Researcher: The site on this heme NO-binding domain-containing protein from Gammaproteobacteria is largely hydrophobic, with polar and charged groups scattered through it. How can a minibinder cover the greasy surface while accommodating those groups?

Target: MYGLINKSLKAMITENHGADCWNKIFEASGVSVDSFVSMQQYDDQVTYALVGAASEQLNASPAECLDAFGYYWATVVAPESYGLLLDSTGSNLLEFLQHTNDLHDRITSTFIGYTPPYFEVSNNDNRVALRYESKREGLTPFVIGVIKGLAKRFGSTLTFEPVEKVQVSQGETSVIHFVIH

Starting binder: QEFFFDNIFGYLMLGTLLDNAKKGDEDAIVALLNTMSKEDRKVFKKFLEEYPHQNPDLRIILEILEKIDQ

Predicted complex (target, then binder):
């Protein structure tokens, strides 16, 4: 995973619980370094070990930790790292998310052999379905947290419905259902 | 390479850079790339260099990266 995810986790824990709490989580994880480079790739086990240690230290489920990370990431980290992008991409939550529908074919035609995560947004009368496909498992709660944080940024109120898990042979495919009020 | 891991922002960053390259909006590309640290731009440059330079949009982004980090 990219170091931005691991940096986001470190930043959230440090801000909310202090550096001593982060140091305990880092030590319990068995991870060898905590100076993450945002665009650098790290072994996926680094992120999973940090989330597991955070779950134990904070007495929360891994899904709750990932949801909180996604929310913090969208409300704190993304404005700092992608602020110009956020300002230029749509004026409300739905417009922002629908931008992803137009980018998939362009990115995959430009970067031949690159297999990015897939996001597809459909809307029927403010009932939104976001299809999420990834090579990785267990990250749907993080995506939900990101959607919650984006909703806060755009001043939208959401009601989430049960996640639709699609059976796949590898990775994870989920349809995240929510209503925009 | 697993670049722009499982987040909508990395996905939108790539697409937005490509759109601005196609428009010839060099100032927008500079502004976006300057949101990255120097270390992050080095990693991003290596990613882009793995793909064919025949794409004029990729070439513009790479040229701007070289200017920023000269």
């Amino acid at each position: 995973m990219y170091g931005l995810i691991n940096k986001s986790l470190k930043a959230m824990i440090t801000e909310n619980h202090g550096a001593d709490c982060w140091n305990k989580i880092f030590e319990a994880s068995g991870v060898s370094v905590d100076s993450f480079v945002s665009m650098q790739q790290y072994d996926d086990q680094v992120t999973y070990a940090l989330v597991g240690a955070a779950s134990e230290q904070l007495n929360a489920s891994p899904a709750e930790c990932l949801d909180a990370f996604g929310y913090y990431w969208a409300t704190v980290v993304a404005p700092e790292s992608y602020g110009l992008l956020l300002d230029s991409t749509g004026s409300n939550l739905l417009e922002f998310l629908q931008h992803t529908n137009d980018l998939h074919d362009r990115i995959t035609s430009t970067f031949i052999g690159y297999t990015p995560p897939y996001f597809e947004v459909s809307n029927n009368d403010n009932r939104v379905a976001l299809r999420y496909e990834s090579k990785r498992e267990g990250l749907t709660p993080f995506v939900i947290g990101v959607i919650k944080g984006l909703a806060k940024r755009f001043g939208s109120t959401l009601t989430f419905e049960p996640v639709e898990k699609v059976q796949v042979s590898q990775g994870e495919t989920s349809v995240i259902h929510f209503v925009i009020h | 390479q697993e670049f722009f891991f499982d987040n909508i922002f990395g996905y939108l960053m790539l697409g937005t850079l490509l759109d601005n390259a196609k428009k010839g909006d060099e100032d927008a590309i500079v502004a976006l790339l300057n949101t990255m640290s120097k270390e992050d731009r080095k990693v991003f440059k290596k990613f882009l260099e793995e793909y064919p330079h025949q794409n004029p949009d990729l070439r513009i982004i790479l040229e701007i990266l070289e200017k920023i980090d000269q």

Modeller: At the start, the binder's first helix sets F9, Y11 and L12 among the target's aromatic and aliphatic side chains, while binder F47 and Y51 cover target F111 and Y114. All structures and outcomes here are computed, not measured in an assay. Each variant is compared with the reference, the best design so far.

Researcher: Binder D19 forms a salt bridge with target R106. What does D19M do?

Modeller: Predicted binding is essentially unchanged. Methionine lies against R106, so nonpolar contact may substitute for the charge pair.

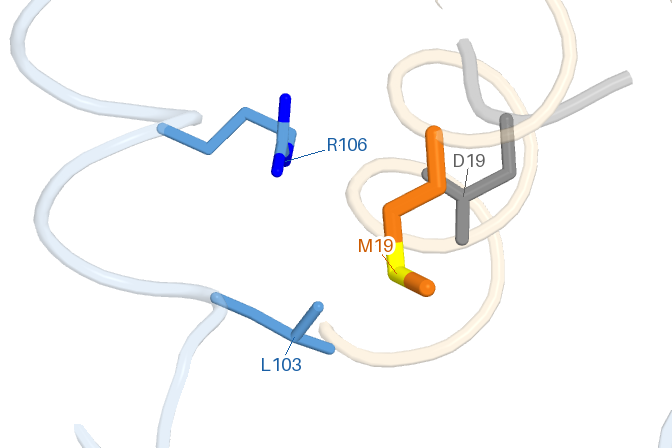
D19M beside target L103 and R106, with the old side chain gray, the new one orange and target residues blue. Only one of the repeated predictions is pictured each time, with dashes for its possible hydrogen bonds; a bond that most other predictions lack is treated as absent in the text.

Researcher: Take D6H, L12R, L18F and Y51F together. D6 grazes target P117 and R136; L12 contacts target F96, H99, T100 and L103; L18 meets target T110; Y51 covers target F111 and Y114.

Modeller: The calculation disfavors this variant and cannot place it reliably. Burying arginine at position 12 could be costly, but no mutation is isolated.

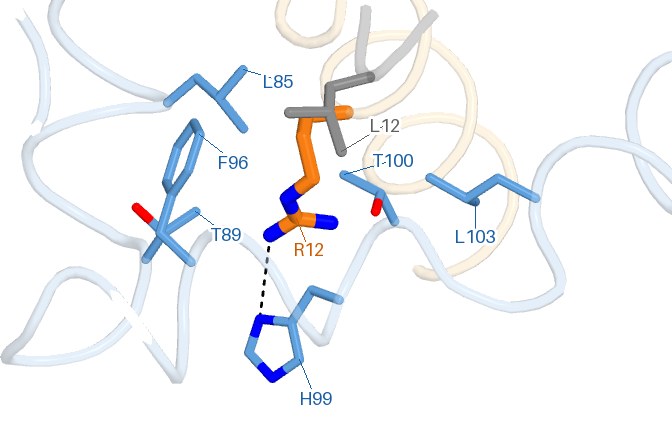
L12R with target F96, H99, T100 and L103.

Researcher: Binder T16 rests on target L85. What about T16Q?

Modeller: The calculation is indifferent. Glutamine keeps that contact and hydrogen-bonds to target T89, perhaps only repaying the cost of shedding water.

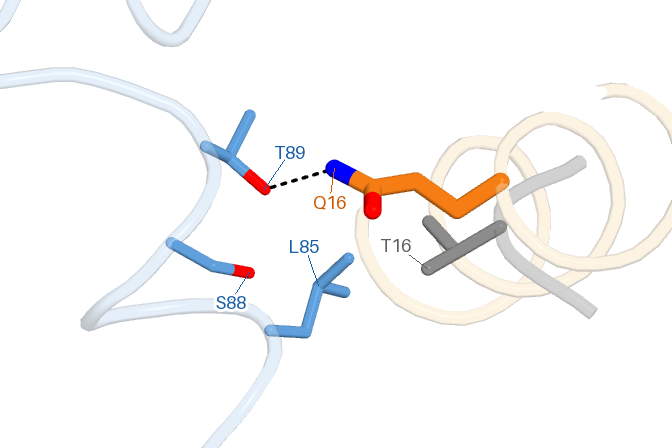
T16Q near target L85, S88 and T89.

Researcher: And V43S with D57E? V43 touches target M39, while D57 has no lasting partner.

Modeller: Predicted binding holds level. Serine still reaches M39 and glutamate stays unengaged, though binder Y11 loses its hydrogen bonds to target H104.

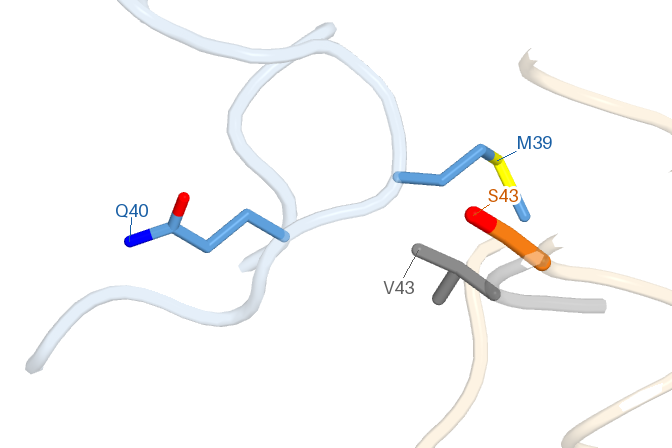
V43S beside target M39 and Q40.

Researcher: How about D6A with D40E? D6 skims target P117 and R136, and D40 sits against target M39.

Modeller: The pair is computed to be neutral. Alanine makes only glancing contacts, while glutamate meets target L4 and hydrogen-bonds to target S81. Losses elsewhere may offset this.

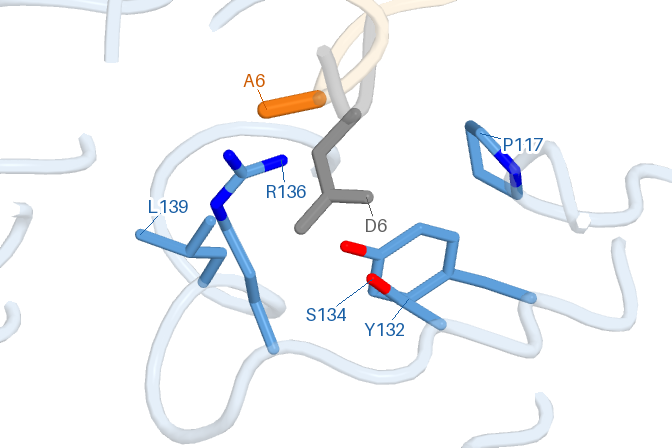
D6A near target P117, Y132, R136 and L139.

Researcher: Consider N7F with F47L. N7 leans on target W73, and F47 on target F111 and Y114.

Modeller: Predicted binding is weaker, and the pose is too uncertain to interpret. Crowding at 7 or lost aromatic surface at 47 are both possible.

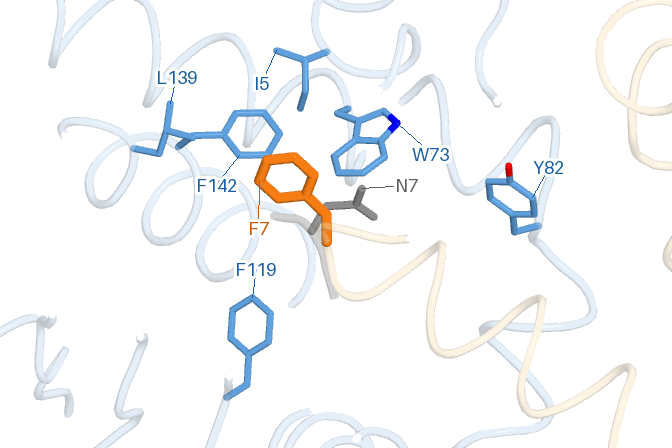
N7F amid target I5, W73, Y82 and F142.

Researcher: M13L and D19S alter contacts with target Y82 and R106, respectively. What happens?

Modeller: The prediction hardly moves. Leucine retains Y82 and serine hydrogen-bonds to R106, again suggesting that this salt bridge is dispensable.

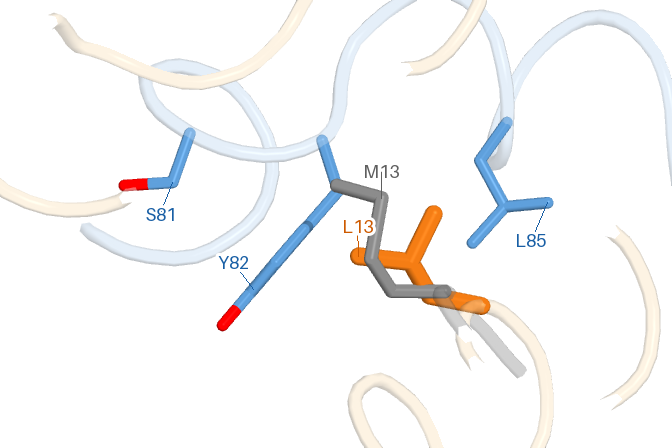
M13L beside target S81, Y82 and L85.

Researcher: What of D6E with D40M? D6 only brushes target P117 and R136, and D40 contacts target M39.

Modeller: This variant is favored by the calculation and becomes the reference. Glutamate forms a salt bridge with R136, while methionine stays against M39. Longer reach at 6 and a greasier side chain at 40 could each help.

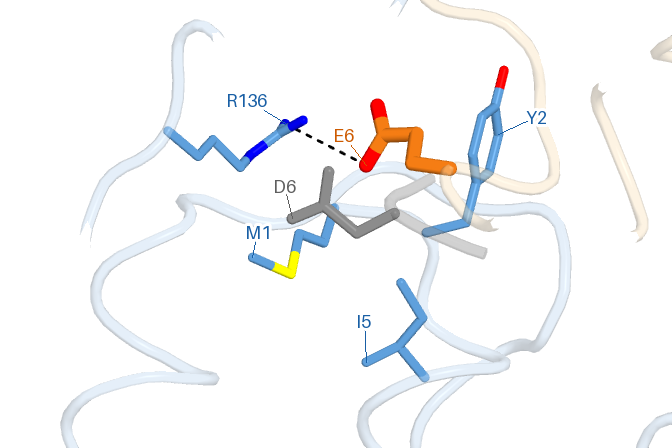
D6E with target Y2, I5 and R136, the old binder laid onto the new pose.

Researcher: Now E2N, I8P, M40F and P52A. E2 pairs with target K135 and R136, I8 contacts target T100 and F119, M40 meets target M39, and P52 has no stable contact.

Modeller: The set is computed to be unfavorable. Asparagine loses the salt bridges, proline trades F119 for target L97, phenylalanine meets target S81 and Y82, and alanine remains free. Lost charge pairing or a disturbed helix may be responsible.

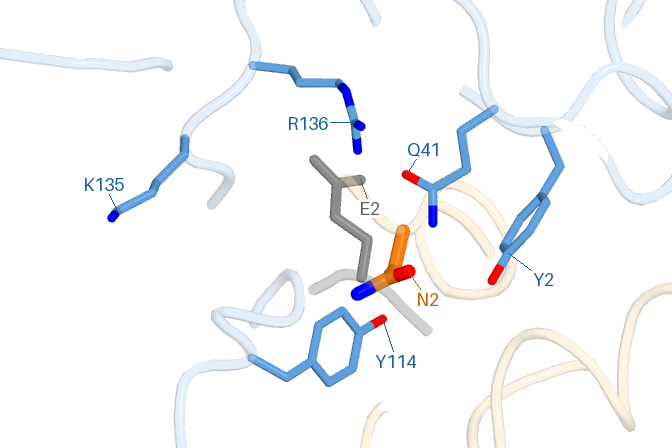
E2N near target Y2, K135 and R136.

Researcher: Suppose I8P comes with T16Q, where I8 touches target T100 and F119, and T16 touches target L85.

Modeller: Predicted binding weakens. Proline exchanges its partners for target V146, and glutamine again bonds to target T89. Since T16Q was neutral on the earlier reference, proline is the likelier cause, probably through poorer packing or backbone constraint.

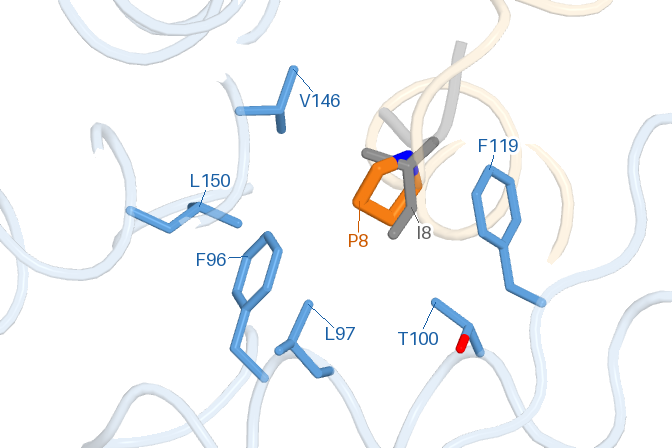
I8P among target T100, F119 and V146.

Researcher: What does T16M alone do to that contact with target L85?

Modeller: Predicted binding is stronger, so M16 is carried forward. Methionine keeps L85, while binder T35 gains hydrogen bonds to the backbone of target Y82 and G83, and binder M36 meets Y82. The benefit may come partly from this reseating.

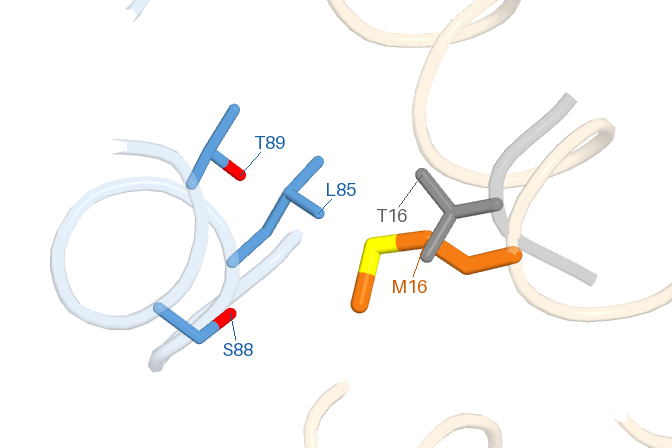
T16M beside target L85, S88 and T89.

Researcher: Binder L12 nestles among target F96, H99, T100 and L103. How does L12Y fare?

Modeller: It is disfavored by the calculation. Tyrosine hydrogen-bonds to the F96 backbone but loses T100, so the ring probably fits less well.

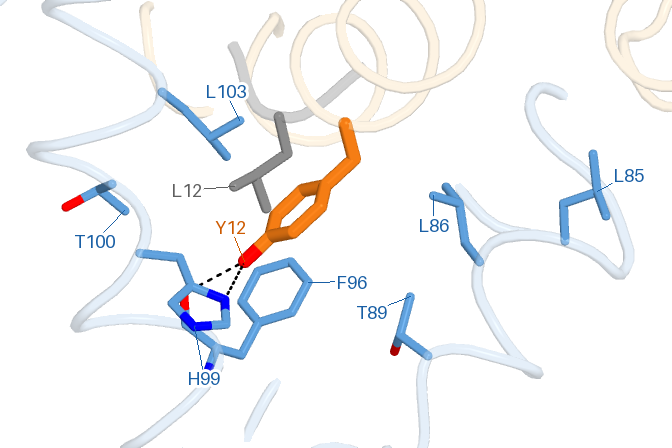
L12Y among target F96, H99, T100 and L103.

Researcher: And L12A, in the same pocket?

Modeller: Predicted binding is weaker here too. Alanine scarcely reaches target T89, H99 and L103, presumably leaving a gap. Leucine seems to match the space better than either replacement.

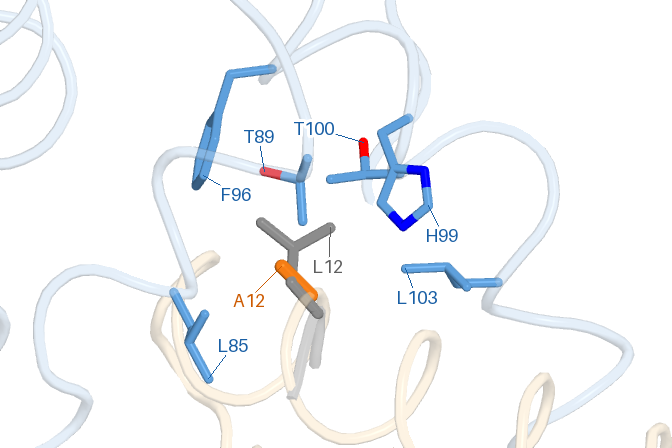
L12A with target T89, F96, H99 and L103.

Researcher: Binder E39 now contacts target L4, hydrogen-bonds to target S38 and forms a salt bridge with target K7. What about E39A?

Modeller: Predicted binding is much weaker. Alanine sustains none of those interactions, which suggests that glutamate anchors the binder's third helix through both charge and reach.

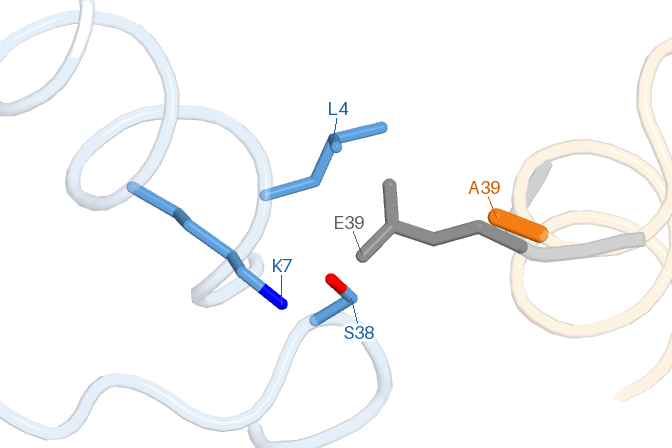
E39A near target L4, K7 and S38.

Researcher: Binder F4 lightly touches target Y82 and P117. What does F4Y bring?

Modeller: It is computed to be unfavorable. Tyrosine meets target Y2 and hydrogen-bonds to Y82, but binder T35 loses its bonds to the target backbone. The new bond may come at the expense of that neighboring fit.

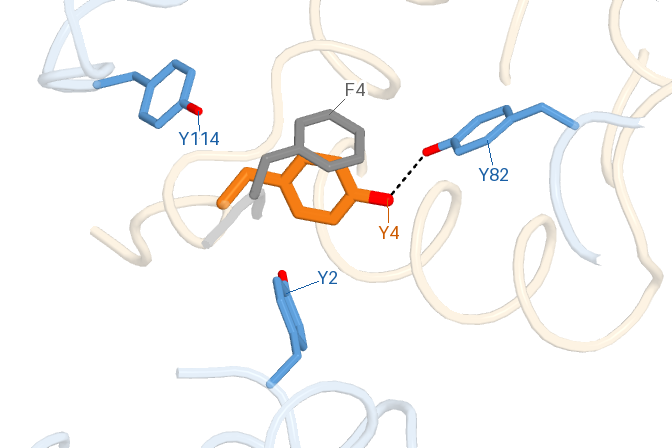
F4Y with target Y2, Y82 and Y114.

Researcher: Binder M36 lies against target Y82. And M36H?

Modeller: The calculation disfavors it. Histidine keeps Y82 and gains a backbone hydrogen bond with target S81, so the contacts don't explain the result.

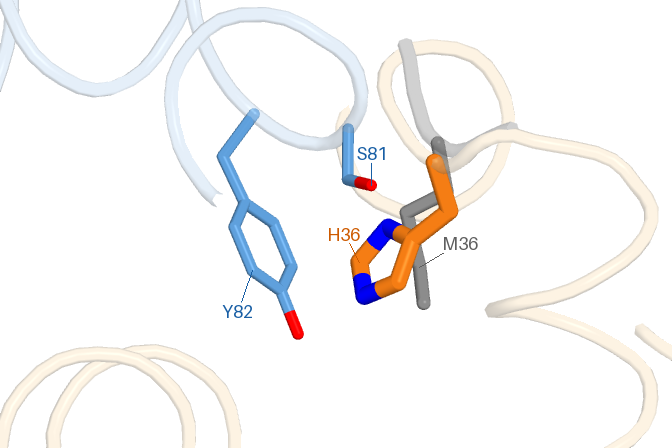
M36H beside target S81 and Y82.

Researcher: Take G10F with Y51L. G10 just grazes target Y82, and Y51 covers target F111 and Y114.

Modeller: Predicted binding declines. Phenylalanine presses against Y82 and leucine keeps both partners, but binder E6 loses target Y132 and binder E2 loses target K135. Added bulk might shift the N-terminal loop, though neither mutation is isolated.

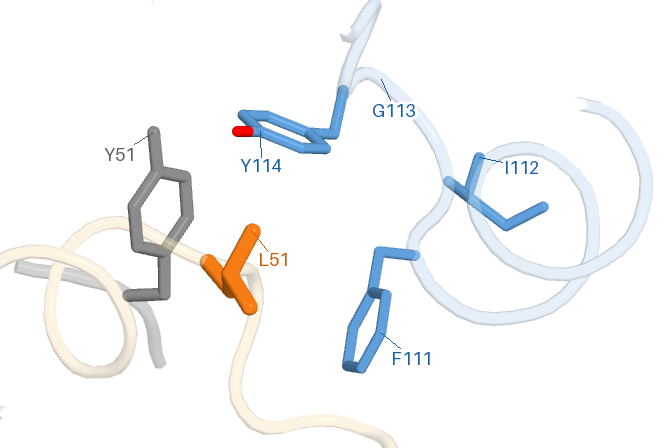
Y51L against target F111 and Y114.

Researcher: What about F5M, N7D, M16Q and D19M together? F5 contacts target M1 and L139, N7 target W73, and M16 target L85, while D19 pairs with target R106.

Modeller: The combination is favored by the calculation and becomes the reference. M5 settles against target I5, and D7 hydrogen-bonds to W73 and target Y82. Q16 and M19 make only faint contact, and binder T35 loses its bonds to the target backbone. The new hydrogen bonds plausibly help, but credit cannot be divided, and giving up M16 could be a masked cost.

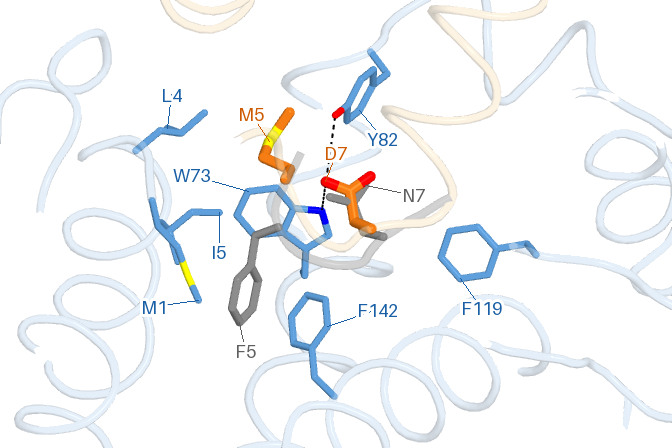
F5M and N7D with target I5, W73 and Y82.

Researcher: Which design is best overall?

Modeller: That last variant, carrying F5M, D6E, N7D, T16Q, D19M and D40M relative to the start. Its predicted binding is far stronger than the starting binder's, and its modelled interface is confident.

Final binder: QEFFMEDIFGYLMLGQLLMNAKKGDEDAIVALLNTMSKEMRKVFKKFLEEYPHQNPDLRIILEILEKIDQ

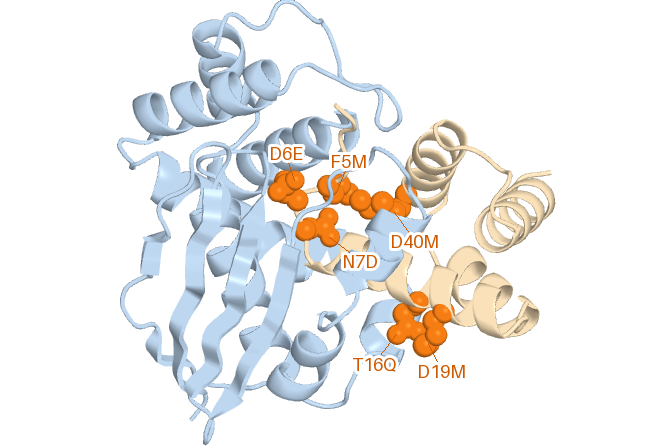
The final complex, with the target pale blue, the binder pale orange and side chains that differ from the start as orange spheres.

Researcher: So what does this target want from a binder?

Modeller: The predictions favor a hydrophobic center with well-placed acids around it. Binder F9 sits among target W73, Y82, F96 and V146, and binder Y11 lies along target L103, I107 and F119, although neither was mutated. Position 12 suits leucine, position 8 is best left as isoleucine, and binder F47 and Y51 cover target F111 and Y114.

The clearest polar requirement is glutamate at 39, facing target K7 and S38. Glutamate at 6 by target R136, aspartate at 7 by target W73 and Y82, and methionines at 5 and 40 are favored within combinations. Position 19 is tolerant, and methionine at 16 is favored alone but absent from the best design.

The calculations argue against trimming E39, replacing L12 with alanine or tyrosine, and probably proline at 8. They also disfavor tyrosine at 4 and histidine at 36, where an added hydrogen bond accompanies weaker predicted binding.